# Mutating a minibinder against a predicted lactoylglutathione lyase

The target is a predicted lactoylglutathione lyase from Pseudomonadota.

Target sequence: MFSHITVGTNNLSRSAAFYDALLLPLGMRRRHEKPDGGPDAACYGLPGQMLPIFYVHETFNRLPATAGNGSMVAFLASSAALVDVAYTAGLNAGGTDEGAPGERPHYGKGYYGAYLRDPDGNKVHIVFRGDFCWSARRSDACLKITMRRTGAAARHFGLHV

Starting binder sequence: GKKMNRKEEIVAALFELAIDLVQAEGGMSDSEEKTMLKRFRLNASKEQTQEAKNYFKEQRKKQ

A model of the two together, with the target as the first chain:
Amino acid sequence: MFSHITVGTNNLSRSAAFYDALLLPLGMRRRHEKPDGGPDAACYGLPGQMLPIFYVHETFNRLPATAGNGSMVAFLASSAALVDVAYTAGLNAGGTDEGAPGERPHYGKGYYGAYLRDPDGNKVHIVFRGDFCWSARRSDACLKITMRRTGAAARHFGLHV
Amino acid sequence: GKKMNRKEEIVAALFELAIDLVQAEGGMSDSEEKTMLKRFRLNASKEQTQEAKNYFKEQRKKQ
């Protein structure tokens, strides 16, 4: 599908602070860029996968980065709860609200999403696709957590139901 | 069936995410731990947040 997606920024450290906060709840991890005399970039990917990659960097032509009207990157969340976590994390890290978390039934049954803009005005969407109920075990953990859930998290952390 | 409220769902999701990140290749970095603890402080009790801190500390010793 995609090798990578790139968005521009006018301040890399500010933008990276936003995406560090936004993307970790989605299981995306920052890969440390090693400068080799060139400009830094923030680079994000899924554990154990080479692709796809999400990049943030300043423009090479030294002109201001722009958001591009009509462009949006949509990131998958594994649950509606994590849409809420990522949305709040993004707001607290310099993002701007563009649509609070909620169901979007006109896009499909179980579609749950939120919208933000990053610090440079790039539009961002965080979405849980309810029709993508992955493993019943993972979905049951989010919807039916009980003391009888046998996962180490429930026993170790004393999760309540 | 039994239902959690959204706050309980968030806390459960944070613990599941914490386990997933700790078990991923390379384990959890110091910066990732700080980021996760900010999410716990905003969404979970002080007791639950301390449990997450203890878990991260114990898992770091195993690496």

Every structure and effect described here is computed, and none comes from a measurement.

1. Threonine in place of Val11 and leucine in place of Glu25 are expected to reduce affinity greatly relative to the starting binder, the initial baseline. Val11 only grazes target Leu159, while loop residue Glu25 makes a backbone hydrogen bond to target Arg29. The variant cannot be placed reliably on the target, so the cause is unclear.

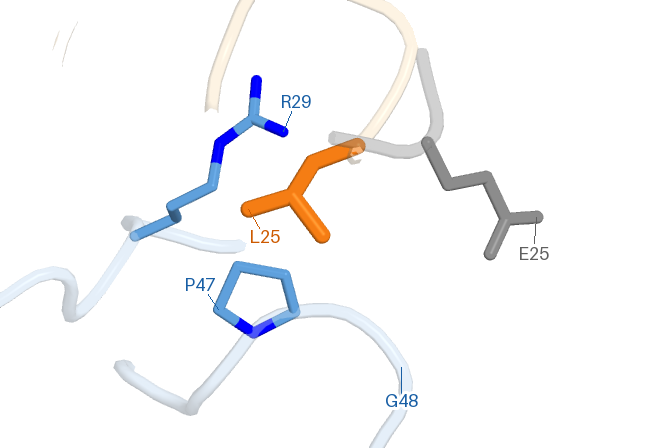
Leucine (orange) in place of Glu25 (gray), overlaid on the baseline pose, with target Arg29, Pro47 and Gly48 (blue). Only one of the repeated predictions is pictured each time, with dashes for its possible hydrogen bonds; the discussion ignores those that don't recur across predictions.

2. With alanine in place of both Leu14 and Thr35, predicted affinity is lower. Leu14 in helix 1 rests against target Val85, and Thr35 in helix 2 against target Leu24. The alanines lose most of this contact and the binder shifts, probably because methyl groups are too small to cover these hydrophobic residues.

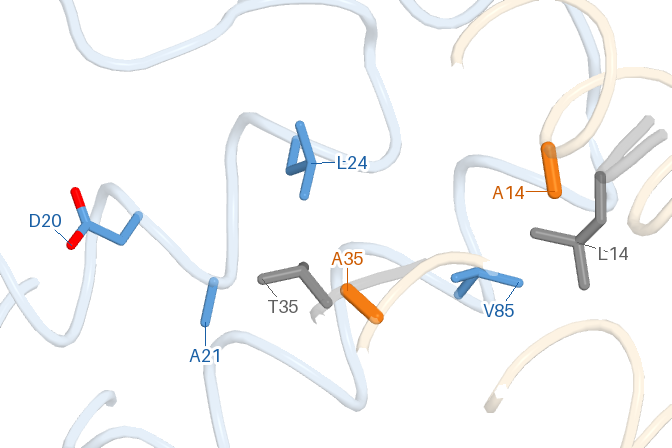
Alanine in place of Leu14 and Thr35, with target Leu24 and Val85.

3. Leucine in place of Ala12 and tyrosine in place of Thr35 leave predicted affinity about the same. Leu12 reaches target Thr150 and Leu159, while Tyr35 covers target Ala21, Leu24 and Pro25 and hydrogen-bonds to the Ala21 backbone. Binder Ile19, Leu21 and Ala24 lose contacts, perhaps offsetting these gains, and the baseline stays.

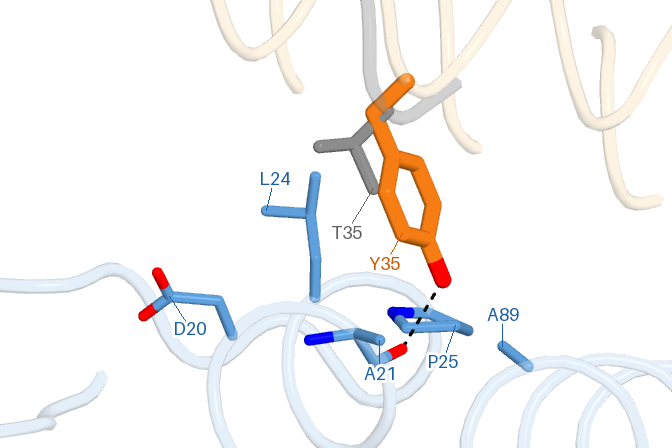
Tyrosine in place of Thr35, with target Ala21, Leu24 and Pro25.

4. For isoleucine in place of Glu9 and glutamine in place of Glu32, the predicted effect is strongly negative. Glu9 only brushes target Ala81, but Glu32 lies against target Leu24 and forms a salt bridge with target Arg29. Removing that charge is a plausible cause, although no dependable pose is available to confirm it.

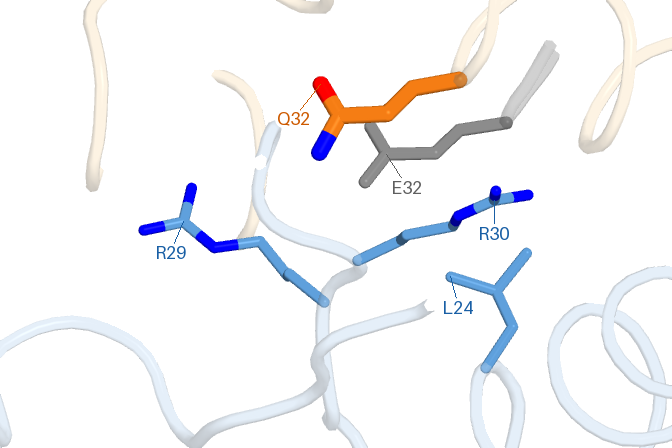
Glutamine in place of Glu32, with target Leu24, Arg29 and Arg30.

5. Phenylalanine in place of Glu9 and tryptophan in place of Phe15 give much lower predicted affinity. Baseline Phe15 nestles against target Phe157 and Leu159, where a larger ring may not fit. However, the new pose is uncertain, and this variant shares the loss of Glu9 with variant 4, so that residue may matter despite its slight contact.

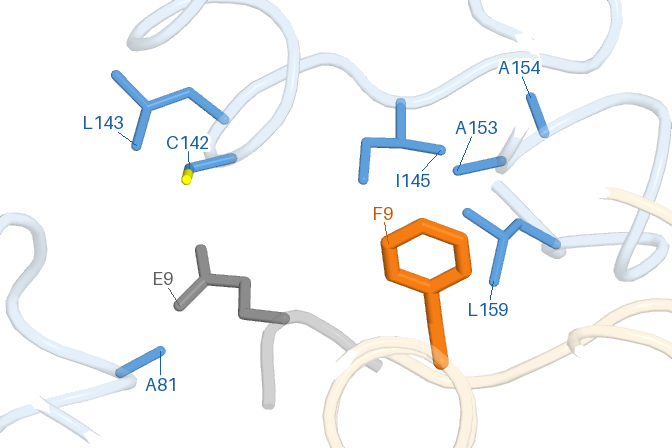
Phenylalanine in place of Glu9, overlaid on the baseline pose, with target Ala81, Ile145 and Leu159.

6. Glutamate in place of Arg6 and aspartate in place of Glu16 are expected to reduce affinity. Arg6 forms a salt bridge with target Asp84 and a hydrogen bond to target Tyr112. Glu6 loses both and sets a negative charge beside Asp84, which probably repels it. Position 16 trades packing against target Ala153 for a hydrogen bond to its backbone.

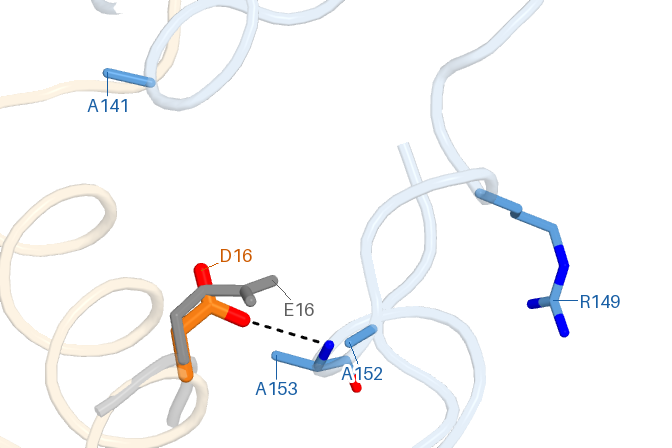
Aspartate in place of Glu16, with target Arg149 and Ala153.

7. With alanine in place of Glu16 and phenylalanine in place of Glu51, predicted affinity is far lower. Glu16 leans on target Ala153, and Glu51 in helix 3 skims target Phe157. Both mutations exchange an acid for a nonpolar group, but without a trustworthy pose the contacts cannot explain the drop.

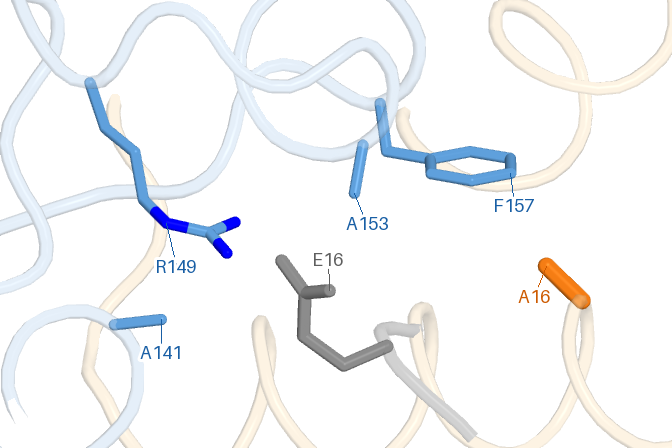
Alanine in place of Glu16, overlaid on the baseline pose, with target Arg149, Ala153 and Phe157.

8. Aspartate in place of Glu16 and serine in place of Ala24 are expected to enhance affinity, and both enter the baseline. The shorter acid lies against target Arg149 instead of Ala153, a potentially favorable pairing of charges. Ser24 keeps the loop's contact with target Pro47. Neither mutation is isolated, but the result suggests that Glu6 is the liability in variant 6.

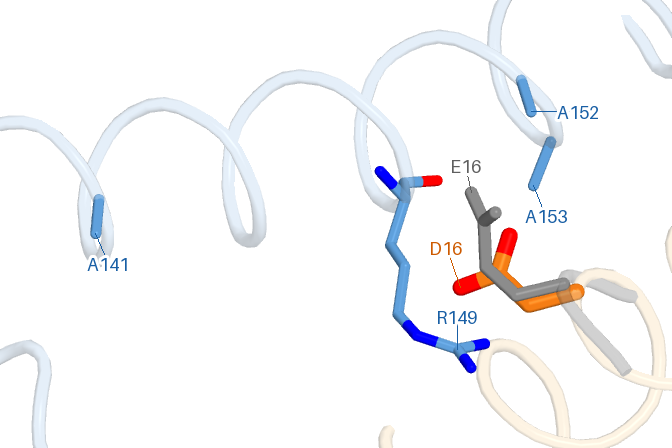
Aspartate in place of Glu16, with target Ala141, Arg149 and Ala153.

9. Glutamate in place of Asp16 and lysine in place of Arg41 have a strongly negative predicted effect. Asp16 contacts target Arg149, Arg41 has no stable target partner, and the variant has no reliable pose. Since the starting binder accommodates Glu16, these contacts do not account for so large a loss.

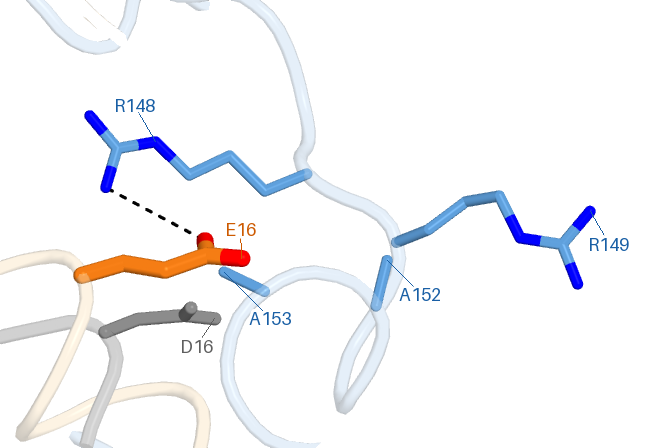
Glutamate in place of Asp16, with target Arg148, Arg149 and Ala153.

10. Lysine in place of Glu32 and leucine in place of Thr35 are expected to reduce affinity sharply. Both original residues touch target Leu24, and Glu32 pairs with target Arg29, which lysine would probably repel. The new pose is uncertain, but together with variant 4 this suggests that position 32 needs its negative charge.

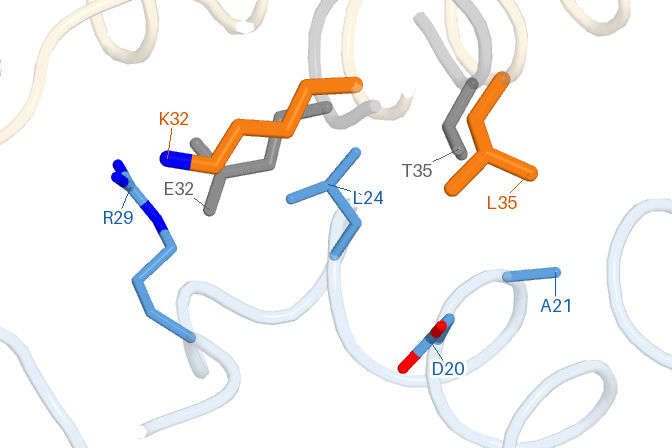
Lysine in place of Glu32 and leucine in place of Thr35, with target Leu24 and Arg29.

11. With leucine in place of Phe15 and phenylalanine in place of Leu17, predicted affinity is much lower. In the baseline, Phe15 meets target Phe157 and Leu17 meets target Pro25, whereas the variant finds no convincing placement. Both positions remain hydrophobic, so side-chain shape probably matters at one or both.

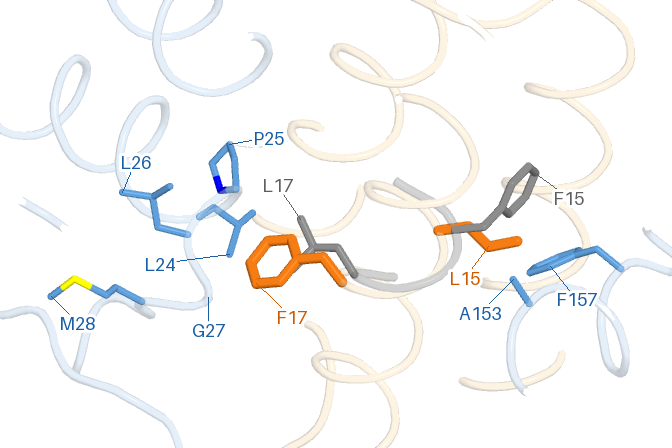
Leucine in place of Phe15 and phenylalanine in place of Leu17, overlaid on the baseline pose, with target Pro25 and Phe157.

12. For leucine in place of Arg39 and methionine in place of Leu42, the predicted effect is positive, and both join the baseline. Arg39 lies on nonpolar target Val85 and Ala89; Leu39 covers target Pro25 and Val85 without bringing a charge, which likely suits this surface. Leu42 hardly reaches target Asn92, whereas the longer Met42 settles against it and target Thr88. Binder Lys38 also gains a hydrogen bond to Asn92, although binder Ser24, Glu25 and Tyr55 lose contacts.

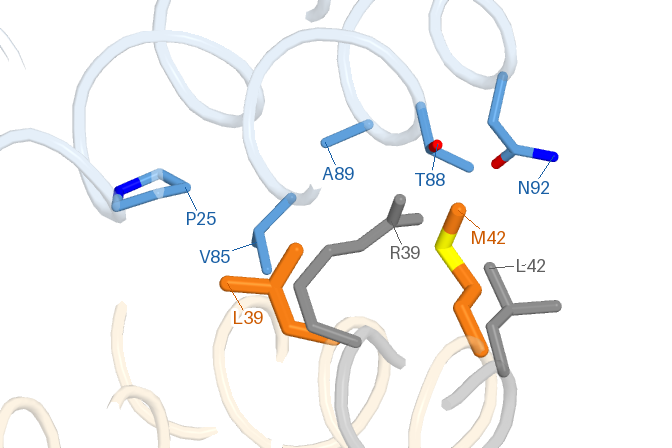
Leucine in place of Arg39 and methionine in place of Leu42, with target Pro25, Val85, Thr88 and Asn92.

13. Proline in place of Lys3 and glutamate in place of Ala12 have a neutral predicted effect and are not kept. Position 3 has no lasting target contact before or after. Glu12 gives up alanine's faint contacts with target Ala153, Ala154 and Leu159, suggesting that they contribute little.

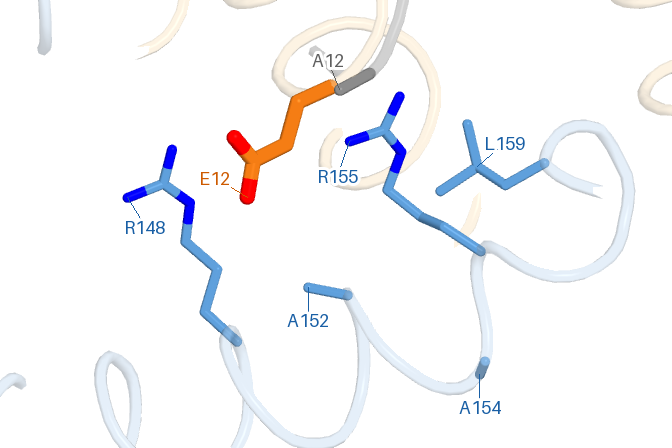
Glutamate in place of Ala12, with target Ala154, Arg155 and Leu159.

14. With glutamate in place of both Ala12 and Gln59, predicted affinity is essentially unchanged, and the baseline stands. Here Glu12 brushes target Ala154 and Leu159, while neither residue at position 59 engages the target. Both sites appear to tolerate a charge.

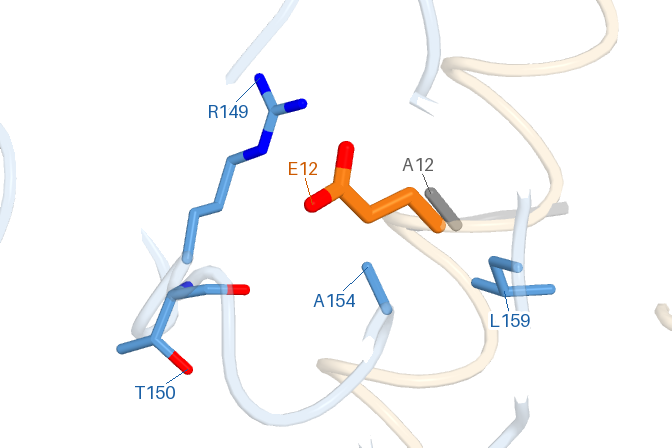
Glutamate in place of Ala12, with target Arg149, Ala154 and Leu159.

15. Serine in place of Gly1 and leucine in place of Met28 make little difference to predicted affinity and are not adopted. Position 1 has no consistent target partner, and either side chain at loop position 28 only grazes target Arg29. Binder Ser24 regains contact with target Pro47, without evident benefit.

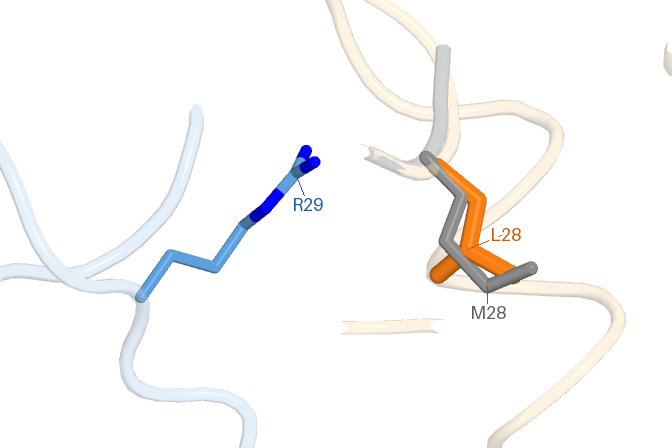
Leucine in place of Met28, with target Arg29.

16. For glutamate in place of Gln48 and glutamine in place of Glu51, the predicted effect is neutral, so the baseline holds. Position 48 loses a marginal contact with target Leu159, and binder Tyr55 recovers one with target His156. Gln51 rests on target Phe157 as glutamate does, so this contact seems not to need a charge.

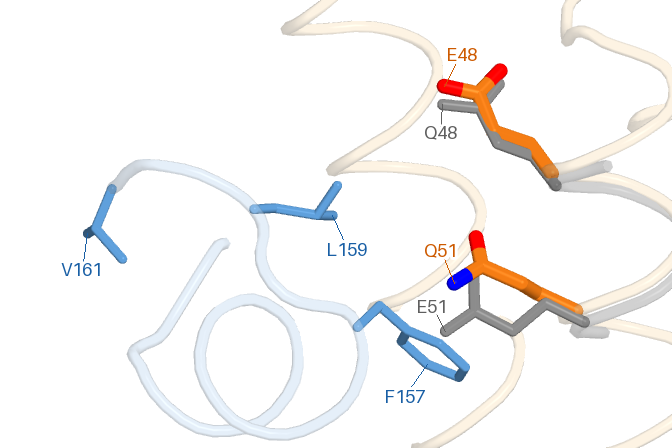
Glutamate in place of Gln48 and glutamine in place of Glu51, with target Phe157 and Leu159.

17. Alanine in place of Ser24 and asparagine in place of Lys38 leave predicted affinity about level and are not carried forward. The hydrogen bonds from Ser24 to target Arg29 and from Lys38 to target Asn92 disappear, while binder Met42 moves from target Thr88 to Ala89. Those bonds may add little, as is common when water competes for polar groups.

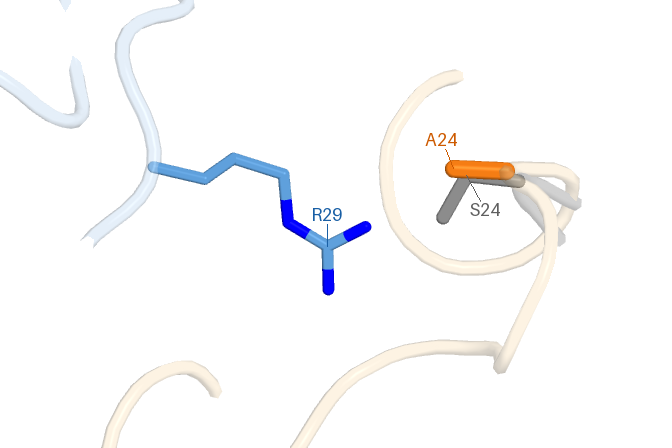
Alanine in place of Ser24, with target Arg29.

The best design overall is variant 12, which carries Asp16, Ser24, Leu39 and Met42. Its predicted affinity is far higher than the starting binder's, and its interface is modelled with confidence.

Final binder sequence: GKKMNRKEEIVAALFDLAIDLVQSEGGMSDSEEKTMLKLFRMNASKEQTQEAKNYFKEQRKKQ

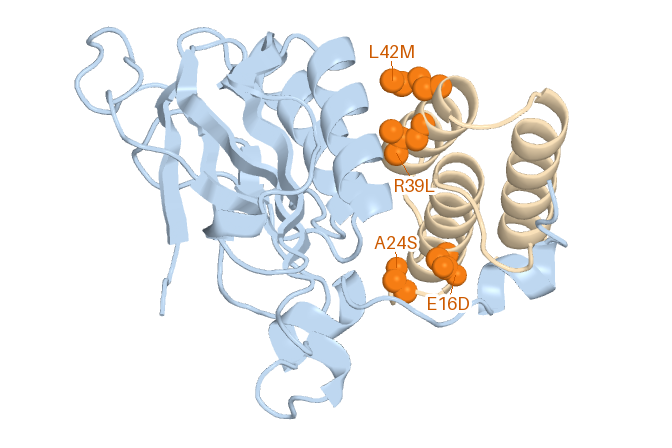
The final complex, with the target pale blue, the binder pale orange and the mutated side chains as orange spheres.

Against this target, the predictions favor well-fitted hydrophobic side chains supported by complementary charges. Binder Ile10, Leu14, Leu17, Leu21, Thr35, Met36 and Leu39 cover the nonpolar surface around target Leu24, Pro25 and Val85, and Met42 extends the contact to target Thr88 and Asn92. Binder Phe15, Ile19 and Tyr55 supply aromatic and aliphatic packing around target Phe157.

The favored charges are positive at binder position 6, facing target Asp84, and negative at position 32, facing target Arg29. Short acids appear to suit the region of target Arg149, where binder Asp16 makes contact in variant 8 and binder Asp20 forms a salt bridge in the final model. Peripheral binder positions such as 1, 3, 12 and 59 seem tolerant.

Because the mutations come in pairs, individual effects remain inferences. With that caution, the predictions favor retaining binder Glu9 and argue against reversing the charge of Arg6, removing the charge of Glu32, trimming Leu14 and Thr35 together, or reshaping the side chains at Phe15 and Leu17.